# A nanobody against a Eubacteriales transglycosylase

Target sequence, possibly a single domain of the transglycosylase: MEKKFNEEVYRNGSEVVCDACGSVIKHINVKARIIARQAEGFNVTEQYFACQECGKKYTVMIVDHEMQFLIQKRQQVERQIKLHRQIRSRAQTIQRLVTKIEKIKKQQEERMIMLKEQYKEEIES

Starting nanobody (VHH) sequence: EVQLVESGGGLVQAGGSLRLSCVASGISVDGNAFAWYRQPPGNERDWVATIDDEGTEYADSVKGRFTVSRDNAKNTLYLQMNSLEPEDTATYYCWDYLNLIWGQGTLVTVSS

Predicted structure:
Amino acid sequence: MEKKFNEEVYRNGSEVVCDACGSVIKHINVKARIIARQAEGFNVTEQYFACQECGKKYTVMIVDHEMQFLIQKRQQVERQIKLHRQIRSRAQTIQRLVTKIEKIKKQQEERMIMLKEQYKEEIES
Amino acid sequence: EVQLVESGGGLVQAGGSLRLSCVASGISVDGNAFAWYRQPPGNERDWVATIDDEGTEYADSVKGRFTVSRDNAKNTLYLQMNSLEPEDTATYYCWDYLNLIWGQGTLVTVSS
């Protein structure tokens, strides 16, 4: 279904309009639910929000073990950048960390594409 | 700011019981998914139990002995541990699936 809303609109803070009922979604409240078990006791979750008027669900992210690792790694690098800026480290040092974040974000995007296909039935139910 | 604070760990004899708590702030335990994990000394973190609005699930090694629950009014998760064995010795952590954060952990030592 072609729609006014997509995940990029949410991420950029643009006005969000529900593509099922036309309502403006004013307060995006992201929740997590378990949609599958992965090997060795890891759970796969869907992060989502719902239109407050019609209840249509919008998937923000699917988090499996690898996605969790990527997110935590990115957060660690973000903390390193904050520290380096606070102590006024050289610009080249900070730039290397920024480049590392960009690489991790690309890996997350690639993983999200695979996960959306793998769990298509679970996220549509 | 989201925080998870575990408590209730300590030294207990084999066969005994202990109840762990995980107090959440900045996130509601109602309507969200959480888990208990444990890390035995010198080992990786192992999944113990999960709770969400659909119900609960347990690792085979604890099924029938451990019960996860929540108190929405106190915004707190519980792990009731019965029939404890020395192999249950570990630091226990709660996990927030939405924000992808751990608590600081609480140590449980089961002596024989």
């Amino acid at each position: 279904m072609e729609k006014k809303f997509n995940e990029e609109v949410y991420r950029n803070g643009s006005e969000v309009v529900c593509d099922a009922c036309g309502s403006v979604i004013k307060h995006i409240n992201v929740k997590a639910r378990i949609i599958a078990r992965q090997a060795e006791g890891f759970n796969v979750t869907e992060q989502y929000f719902a239109c407050q008027e019609c209840g249509k669900k919008y998937t923000v992210m699917i988090v499996d073990h690898e996605m969790q690792f990527l997110i935590q790694k990115r957060q660690q690098v973000e903390r390193q950048i904050k520290l380096h800026r606070q102590i006024r480290s050289r610009a080249q040092t900070i730039q290397r960390l920024v480049t590392k974040i960009e690489k991790i974000k690309k890996q997350q995007e690639e993983r999200m594409i695979m996960l959306k296909e793998q769990y298509k039935e679970e996220i549509e139910s | 700011e989201v925080q998870l604070v575990e408590s209730g760990g300590g030294l207990v004899q084999a066969g005994g019981s202990l109840r762990l708590s995980c107090v959440a702030s900045g996130i509601s335990v109602d309507g969200n998914a959480f888990a208990w994990y444990r890390q035995p000394p010198g080992n990786e973190r192992d999944w113990v139990a999960t709770i969400d609005d659909e119900g609960t699930e347990y690792a085979d090694s604890v099924k029938g002995r451990f019960t996860v629950s929540r108190d929405n009014a106190k915004n707190t998760l519980y792990l009731q541990m019965n029939s404890l064995e020395p192999e249950d010795t570990a630091t226990y952590y709660c996990w927030d699936y939405l924000n992808l954060i751990w608590g600081q952990g609480t140590l449980v030592t089961v002596s024989s």

The target site combined strand residues (Lys31, Ala32, Ile34, Thr45, Gln47, Tyr48), loop residues (Val30, Arg37, Glu40, Gly41, Asn43) and a helical patch (Gln68, Ile71, Gln72). Numbering ran sequentially along each chain and followed no antibody scheme.

All structures and effects described here came from computation and not from experiment. At each step, a script made one or more replacements in the current lead, the best design up to that point, and the variant was compared with it.

## The CDR loops on the target strands

In step 1, the model indicated that taking on p.Leu98Pro and p.Leu100Gln in CDR3 would cost the binder affinity. Binder Leu98 had rested against target Val30, Lys31, Ala32 and Gln47, with a backbone hydrogen bond to Gln47, while Leu100 had touched target Val63 and Ile71. The variant could not be placed reliably. Proline lacks a backbone NH and glutamine is polar, so either could have disturbed these contacts.

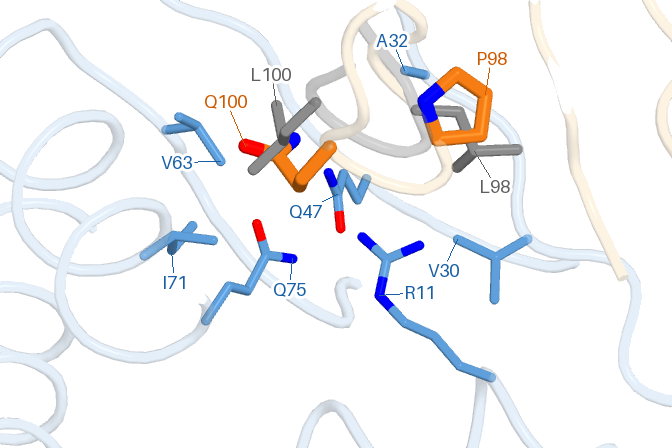
Binder p.Leu98Pro and p.Leu100Gln near target Val30, Ala32, Gln47, Val63 and Ile71, with old side chains gray, new ones orange and target residues blue. Here and below, any dashes link polar atoms that lie close in one sampled model; some don't hold up in repeat predictions, and the text doesn't count them.

Against the current lead, the p.Asp52Tyr variant of step 2 lost on predicted affinity. Binder Asp52, in CDR2, had lain against target Ile34, and with tyrosine no dependable pose emerged. A ring might seem a good partner for isoleucine, but its bulk or the missing charge apparently outweighed that.

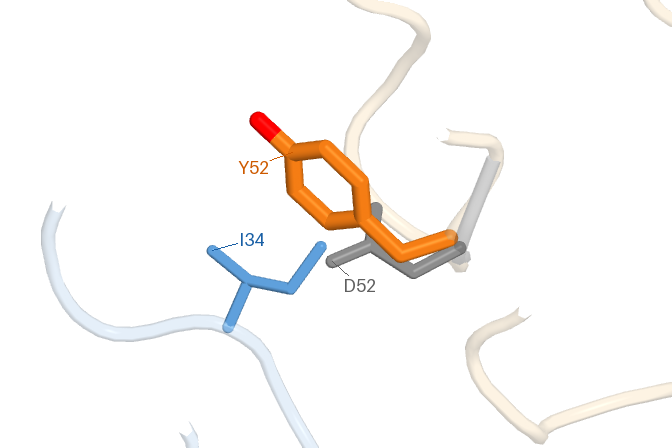
Binder p.Asp52Tyr beside target Ile34, overlaid on the earlier pose.

With p.Ala33Trp in step 3, the binder's engagement was predicted to be severely impaired. The methyl group of binder Ala33, in CDR1, had sat directly on target Ile34. The variant found no convincing placement, probably because an indole could not fit where the chains approached so closely.

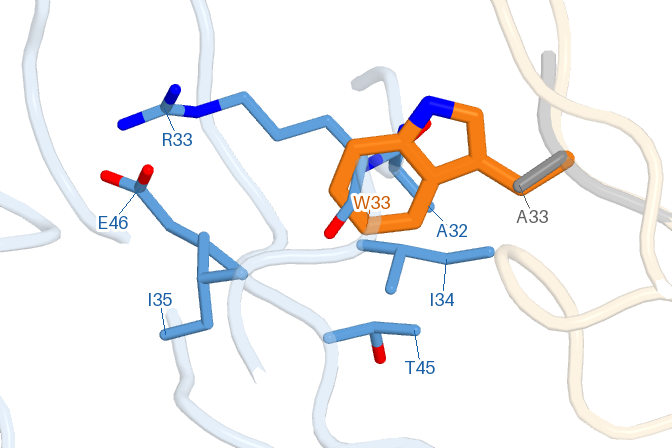
Binder p.Ala33Trp overlaid on the earlier pose, among target Ala32, Ile34 and Thr45.

Given p.Gly31Leu and p.Asp52Glu in step 4, the model expected diminished binding. Binder Gly31 had only grazed target Lys31 and Ala32, and Asp52 had contacted target Ile34. The new pose was uncertain. Leucine may have restricted CDR1, or the longer acid may have fitted poorly, but the effects could not be separated. The starting design remained the lead.

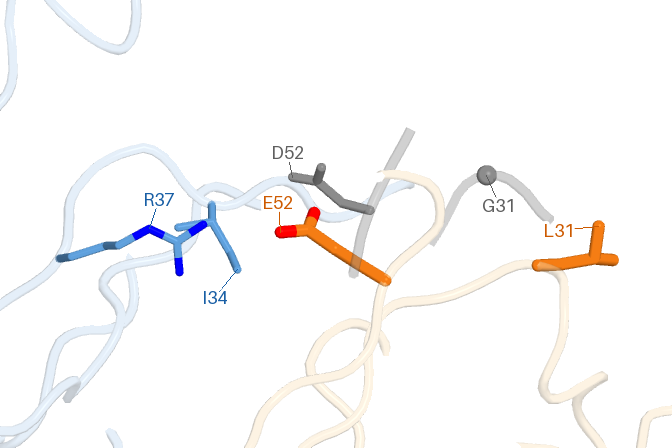
Binder p.Gly31Leu and p.Asp52Glu, with target Ile34 and Arg37.

## The outer edge of CDR2

The p.Glu54Ile variant of step 5 was predicted to be a much stronger binder than the current lead, and took its place. Neither side chain at binder position 54 touched the target consistently, so direct contact did not explain the gain. Elsewhere, binder Asp52 gained a salt bridge to target Arg37, and framework Trp47 shifted from target Arg37 to Glu40. Removing one of several nearby acids, or adding a β-branched residue, may have let CDR2 settle differently.

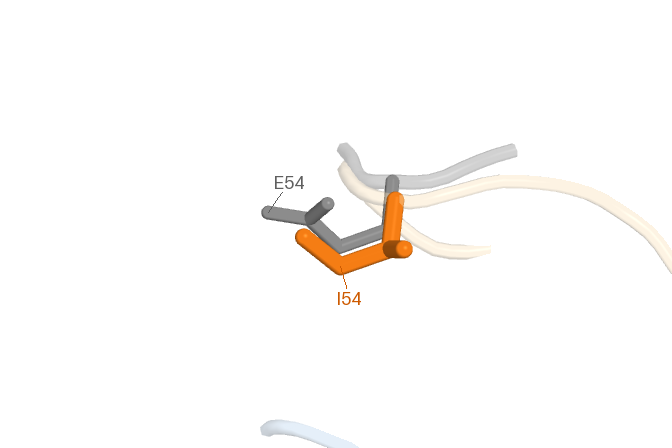
Binder p.Glu54Ile, with no target residue near enough to be drawn.

## CDR3 and CDR1 across the helix and strands

In step 6, the predicted result of p.Trp95Phe was a loss of binding. Binder Trp95 had pressed against Gln68 in the target helix, whereas phenylalanine only brushed Gln68 and Gln72. Aromatic character alone seemed insufficient, and the reach of the larger indole probably mattered.

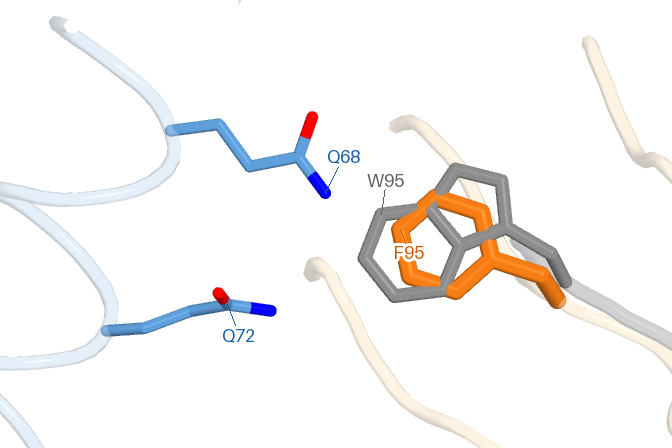
Binder p.Trp95Phe opposite target Gln68 and Gln72.

The p.Tyr97Arg variant of step 7 fell far behind the current lead on computed affinity. Binder Tyr97 had lain on target Asn43 and Thr45 and hydrogen-bonded to Asn43. With arginine, the complex was not modelled with confidence. Arginine can donate hydrogen bonds, but a flexible, charged chain was likely a poor substitute for a rigid ring on this neutral patch.

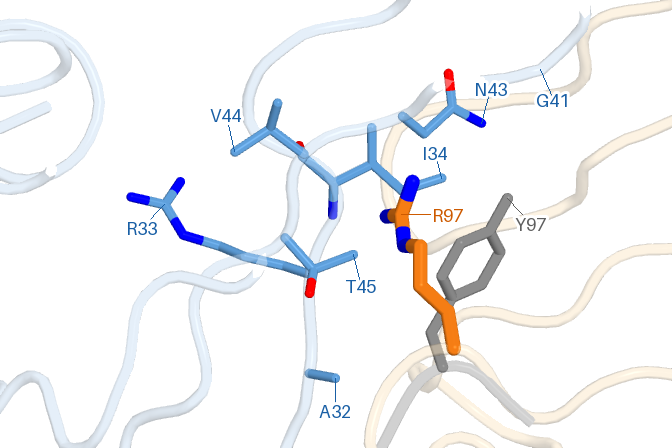
Binder p.Tyr97Arg overlaid on the earlier pose, near target Ile34, Asn43 and Thr45.

If the binder took on p.Leu100Gly, as in step 8, its engagement was expected to be greatly impaired. In the current lead, binder Leu100 covered target Gln68 and Ile71, and the variant had no trustworthy pose. Glycine removed the nonpolar surface that met the helix and may also have loosened CDR3.

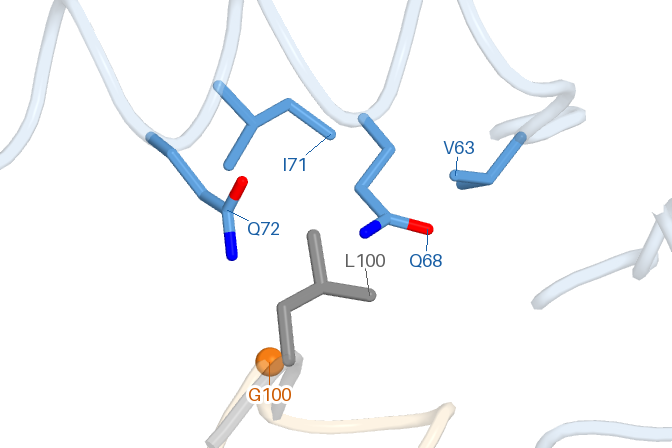
Binder p.Leu100Gly overlaid on the earlier pose, facing target Val63, Gln68, Ile71 and Gln72.

Given p.Leu98Asn in step 9, the model expected sharply diminished binding. Binder Leu98 had still held its place among target Val30, Lys31, Ala32 and Gln47, but the variant's placement was unresolved. Asparagine is near leucine in size and, unlike proline, keeps the backbone NH, which suggested that the nonpolar side chain itself was important.

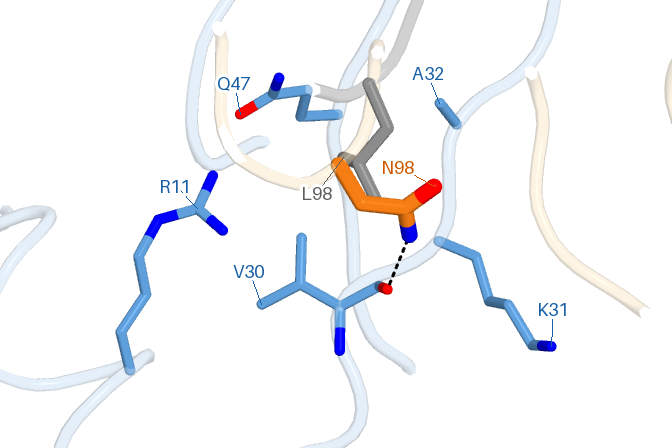
Binder p.Leu98Asn with target Val30, Lys31, Ala32 and Gln47.

The p.Asn32Pro variant of step 10 was modelled as a much weaker binder than the current lead. Binder Asn32 had leaned on target Lys31 and hydrogen-bonded to the backbone of target Ala32. No reliable complex was obtained with proline, which cannot donate a hydrogen bond and may have bent CDR1 away from the strand. The lead still carried only p.Glu54Ile.

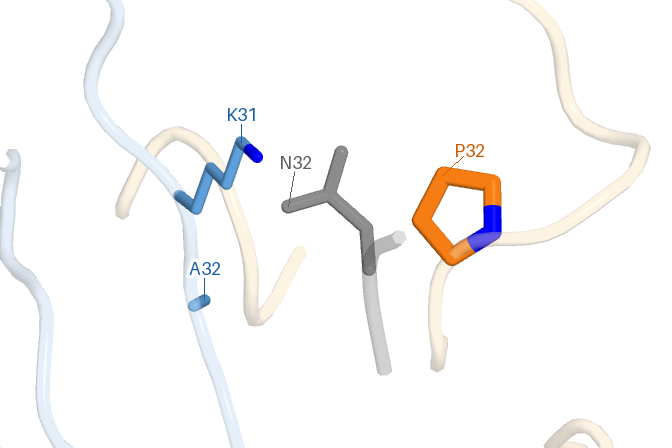
Binder p.Asn32Pro next to target Lys31 and Ala32.

## CDR2 and Tyr97 around target Ile34 and Asn43

In step 11, the predicted result of p.Gly55Arg was an improvement in binding, and the replacement was carried forward. Binder Gly55 had hardly reached target Arg37, whereas arginine laid its long side chain on target Ile34, plausibly adding useful buried surface. Binder Asp52 exchanged its salt bridge with target Arg37 for a hydrogen bond to the Ile34 backbone. The backbone of binder Asp60 also bonded to target Glu40, although this brought two acids close together.

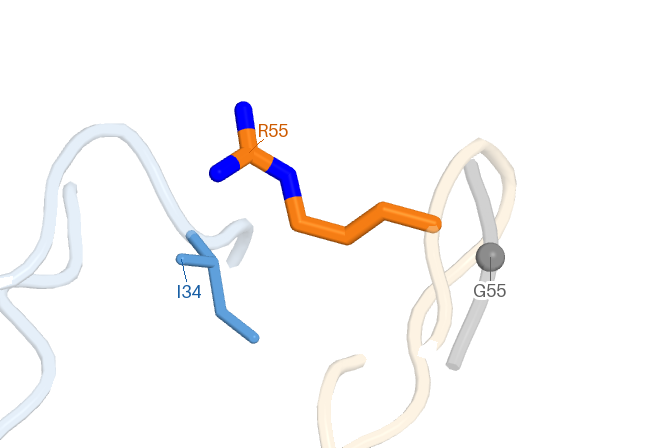
Binder p.Gly55Arg beside target Ile34.

Against the current lead, the step 12 variant with p.Thr50Ser and p.Tyr97Leu lost on predicted affinity. At binder position 50, serine kept threonine's hydrogen bond to target Asn43 but gave up its contact with Ile34. Binder Leu97 touched target Ile34, Asn43 and Thr45, yet could not make tyrosine's hydrogen bond to Asn43. Binder Trp47 and Asp60 also lost contact with target Glu40. Any of these losses could have contributed.

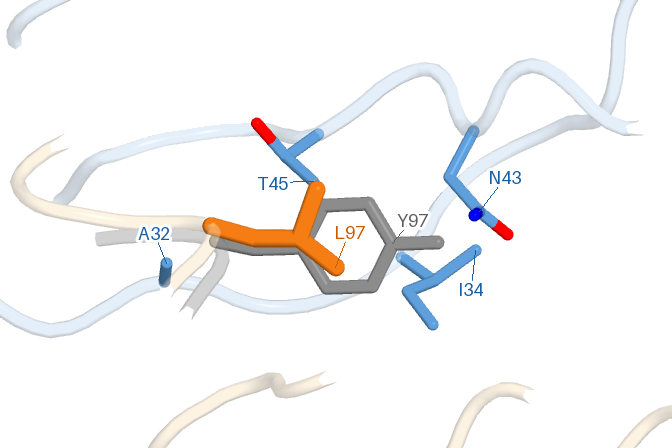
Binder p.Tyr97Leu among target Ala32, Ile34, Asn43 and Thr45.

With p.Tyr97Leu alone in step 13, engagement was predicted to be badly impaired. The tyrosine's ring and hydrogen bond at target Asn43 were gone, and no credible pose remained. As with arginine, this pointed to a need for the phenolic side chain. Ser50 had apparently softened the loss in step 12, for reasons the contacts left unclear. Neither variant was kept.

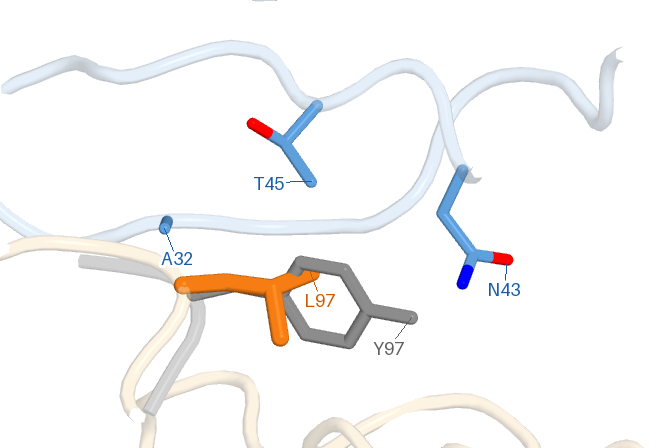
Binder p.Tyr97Leu with target Ala32, Asn43 and Thr45.

## CDR2 at target Arg37

Given p.Thr56Pro and p.Glu57Asp in step 14, the model expected improved binding, and both entered the current lead. Binder position 56 made no lasting target contact before or after, and Asp57 preserved the salt bridge that Glu57 had made to target Arg37. Binder Asp52 regained its own bridge to Arg37 in place of the bond to the Ile34 backbone, and binder Arg55 came to lie against Arg37. The contacts between binder Asp60 and target Glu40 disappeared. A stiffer loop and a shorter acid may together have gathered CDR2 around the target arginine.

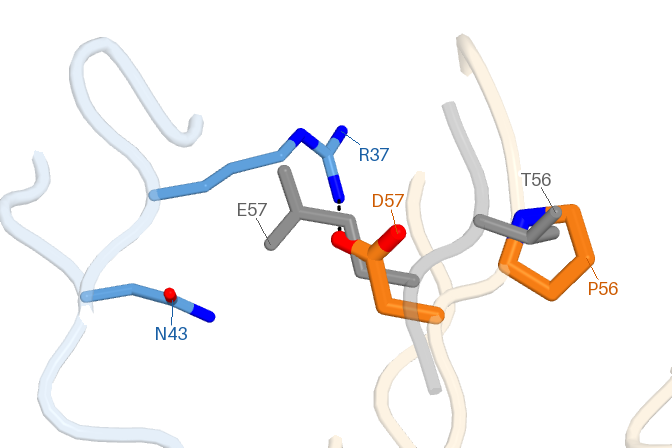
Binder p.Thr56Pro and p.Glu57Asp near target Arg37 and Asn43.

The p.Arg55Trp variant of step 15 was predicted to be a far weaker binder than the current lead. Binder Arg55 had rested on target Arg37 despite their like charges, perhaps tolerated because of the neighbouring aspartates. Tryptophan made no stable target contact. Binder Asp52 lost its salt bridge, and Tyr97 lost a hydrogen bond it had acquired to the target Gly41 backbone. New contacts from binder Tyr37 to target Gly41, and from binder Thr50 and Asp52 to target Ile34, evidently did not compensate.

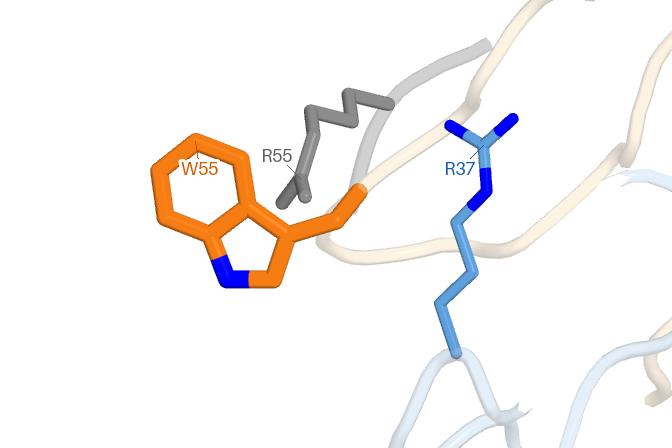
Binder p.Arg55Trp with target Arg37.

In step 16, the computed result of p.Arg55Ser and p.Tyr97Met was a large loss of binding, and the lead stayed unchanged. The variant could not be positioned with any certainty. Serine was probably too short to reach target Arg37 as binder Arg55 had, and methionine lacked the hydroxyl with which Tyr97 could bond to target Gly41 and Asn43. Both positions had been sensitive before, so neither replacement could be singled out.

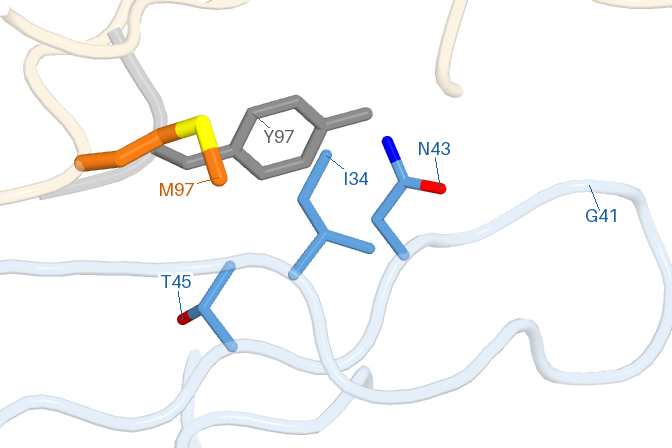
Binder p.Tyr97Met among target Ile34, Gly41, Asn43 and Thr45.

Against the current lead, the p.Asp57Glu variant of step 17 lost heavily on predicted affinity and was set aside. Glutamate still bridged to target Arg37, but binder Asp52 and Arg55 lost their contacts with that residue. Binder Asn32 also left target Lys31, while Thr50 gained contact with target Ile34. Because Pro56 stayed, this reversal isolated the length of the acid: in the proline-containing loop, one extra methylene seemed enough to disrupt the surrounding network.

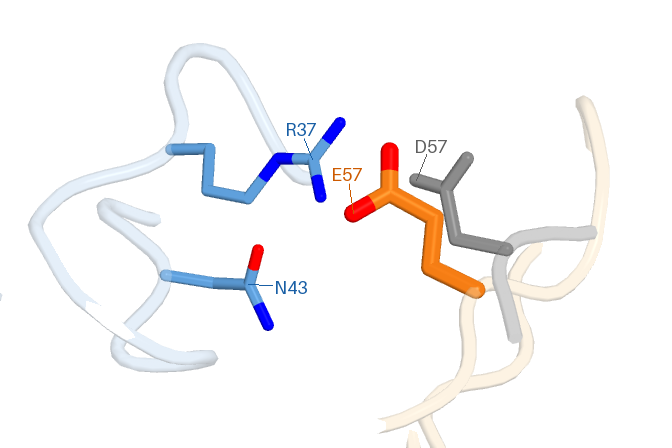
Binder p.Asp57Glu near target Arg37 and Asn43.

## The complete interface

The best design came from step 14 and carried p.Glu54Ile, p.Gly55Arg, p.Thr56Pro and p.Glu57Asp, all in CDR2. It was predicted to bind far better than the starting nanobody, with a confidently modelled interface.

Final sequence: EVQLVESGGGLVQAGGSLRLSCVASGISVDGNAFAWYRQPPGNERDWVATIDDIRPDYADSVKGRFTVSRDNAKNTLYLQMNSLEPEDTATYYCWDYLNLIWGQGTLVTVSS

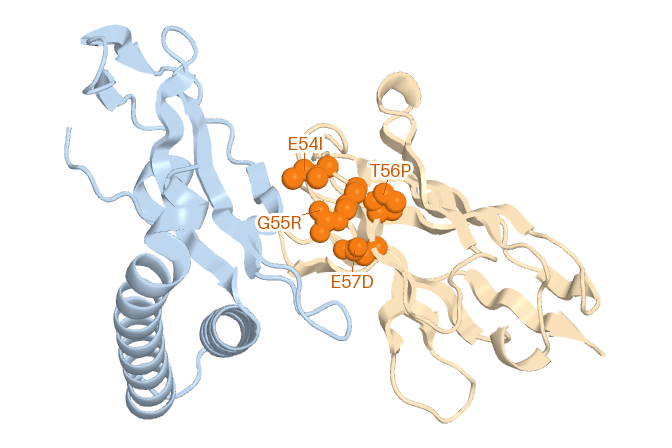
The final complex, with the target pale blue, the binder pale orange and side chains that differ from the start as orange spheres.

Along the target strands, the predictions favored a hydrogen-bonding Asn32 and a small Ala33 in the binder, with nonpolar Leu98 against target Val30, Lys31, Ala32 and Gln47. Binder Tyr97 supplied both a ring and hydrogen bonds at target Gly41, Asn43 and Thr45. The helical patch at Gln68 and Ile71 was best served by the large hydrophobic side chains of binder Trp95 and Leu100, while framework Trp47 covered target Glu40 and Gly41.

At target Arg37, the predictions favored two short acids, binder Asp52 and Asp57, with Arg55 alongside. Binder Ile54 and Pro56 made no steady target contact and, where they helped, presumably did so through the loop. The changes to avoid, by these predictions, were bulky rings at binder positions 33, 52 and 55, proline at 32, glutamate at 57 beside Pro56, loss of the tyrosine at 97, and smaller or more polar side chains at 95, 98 and 100.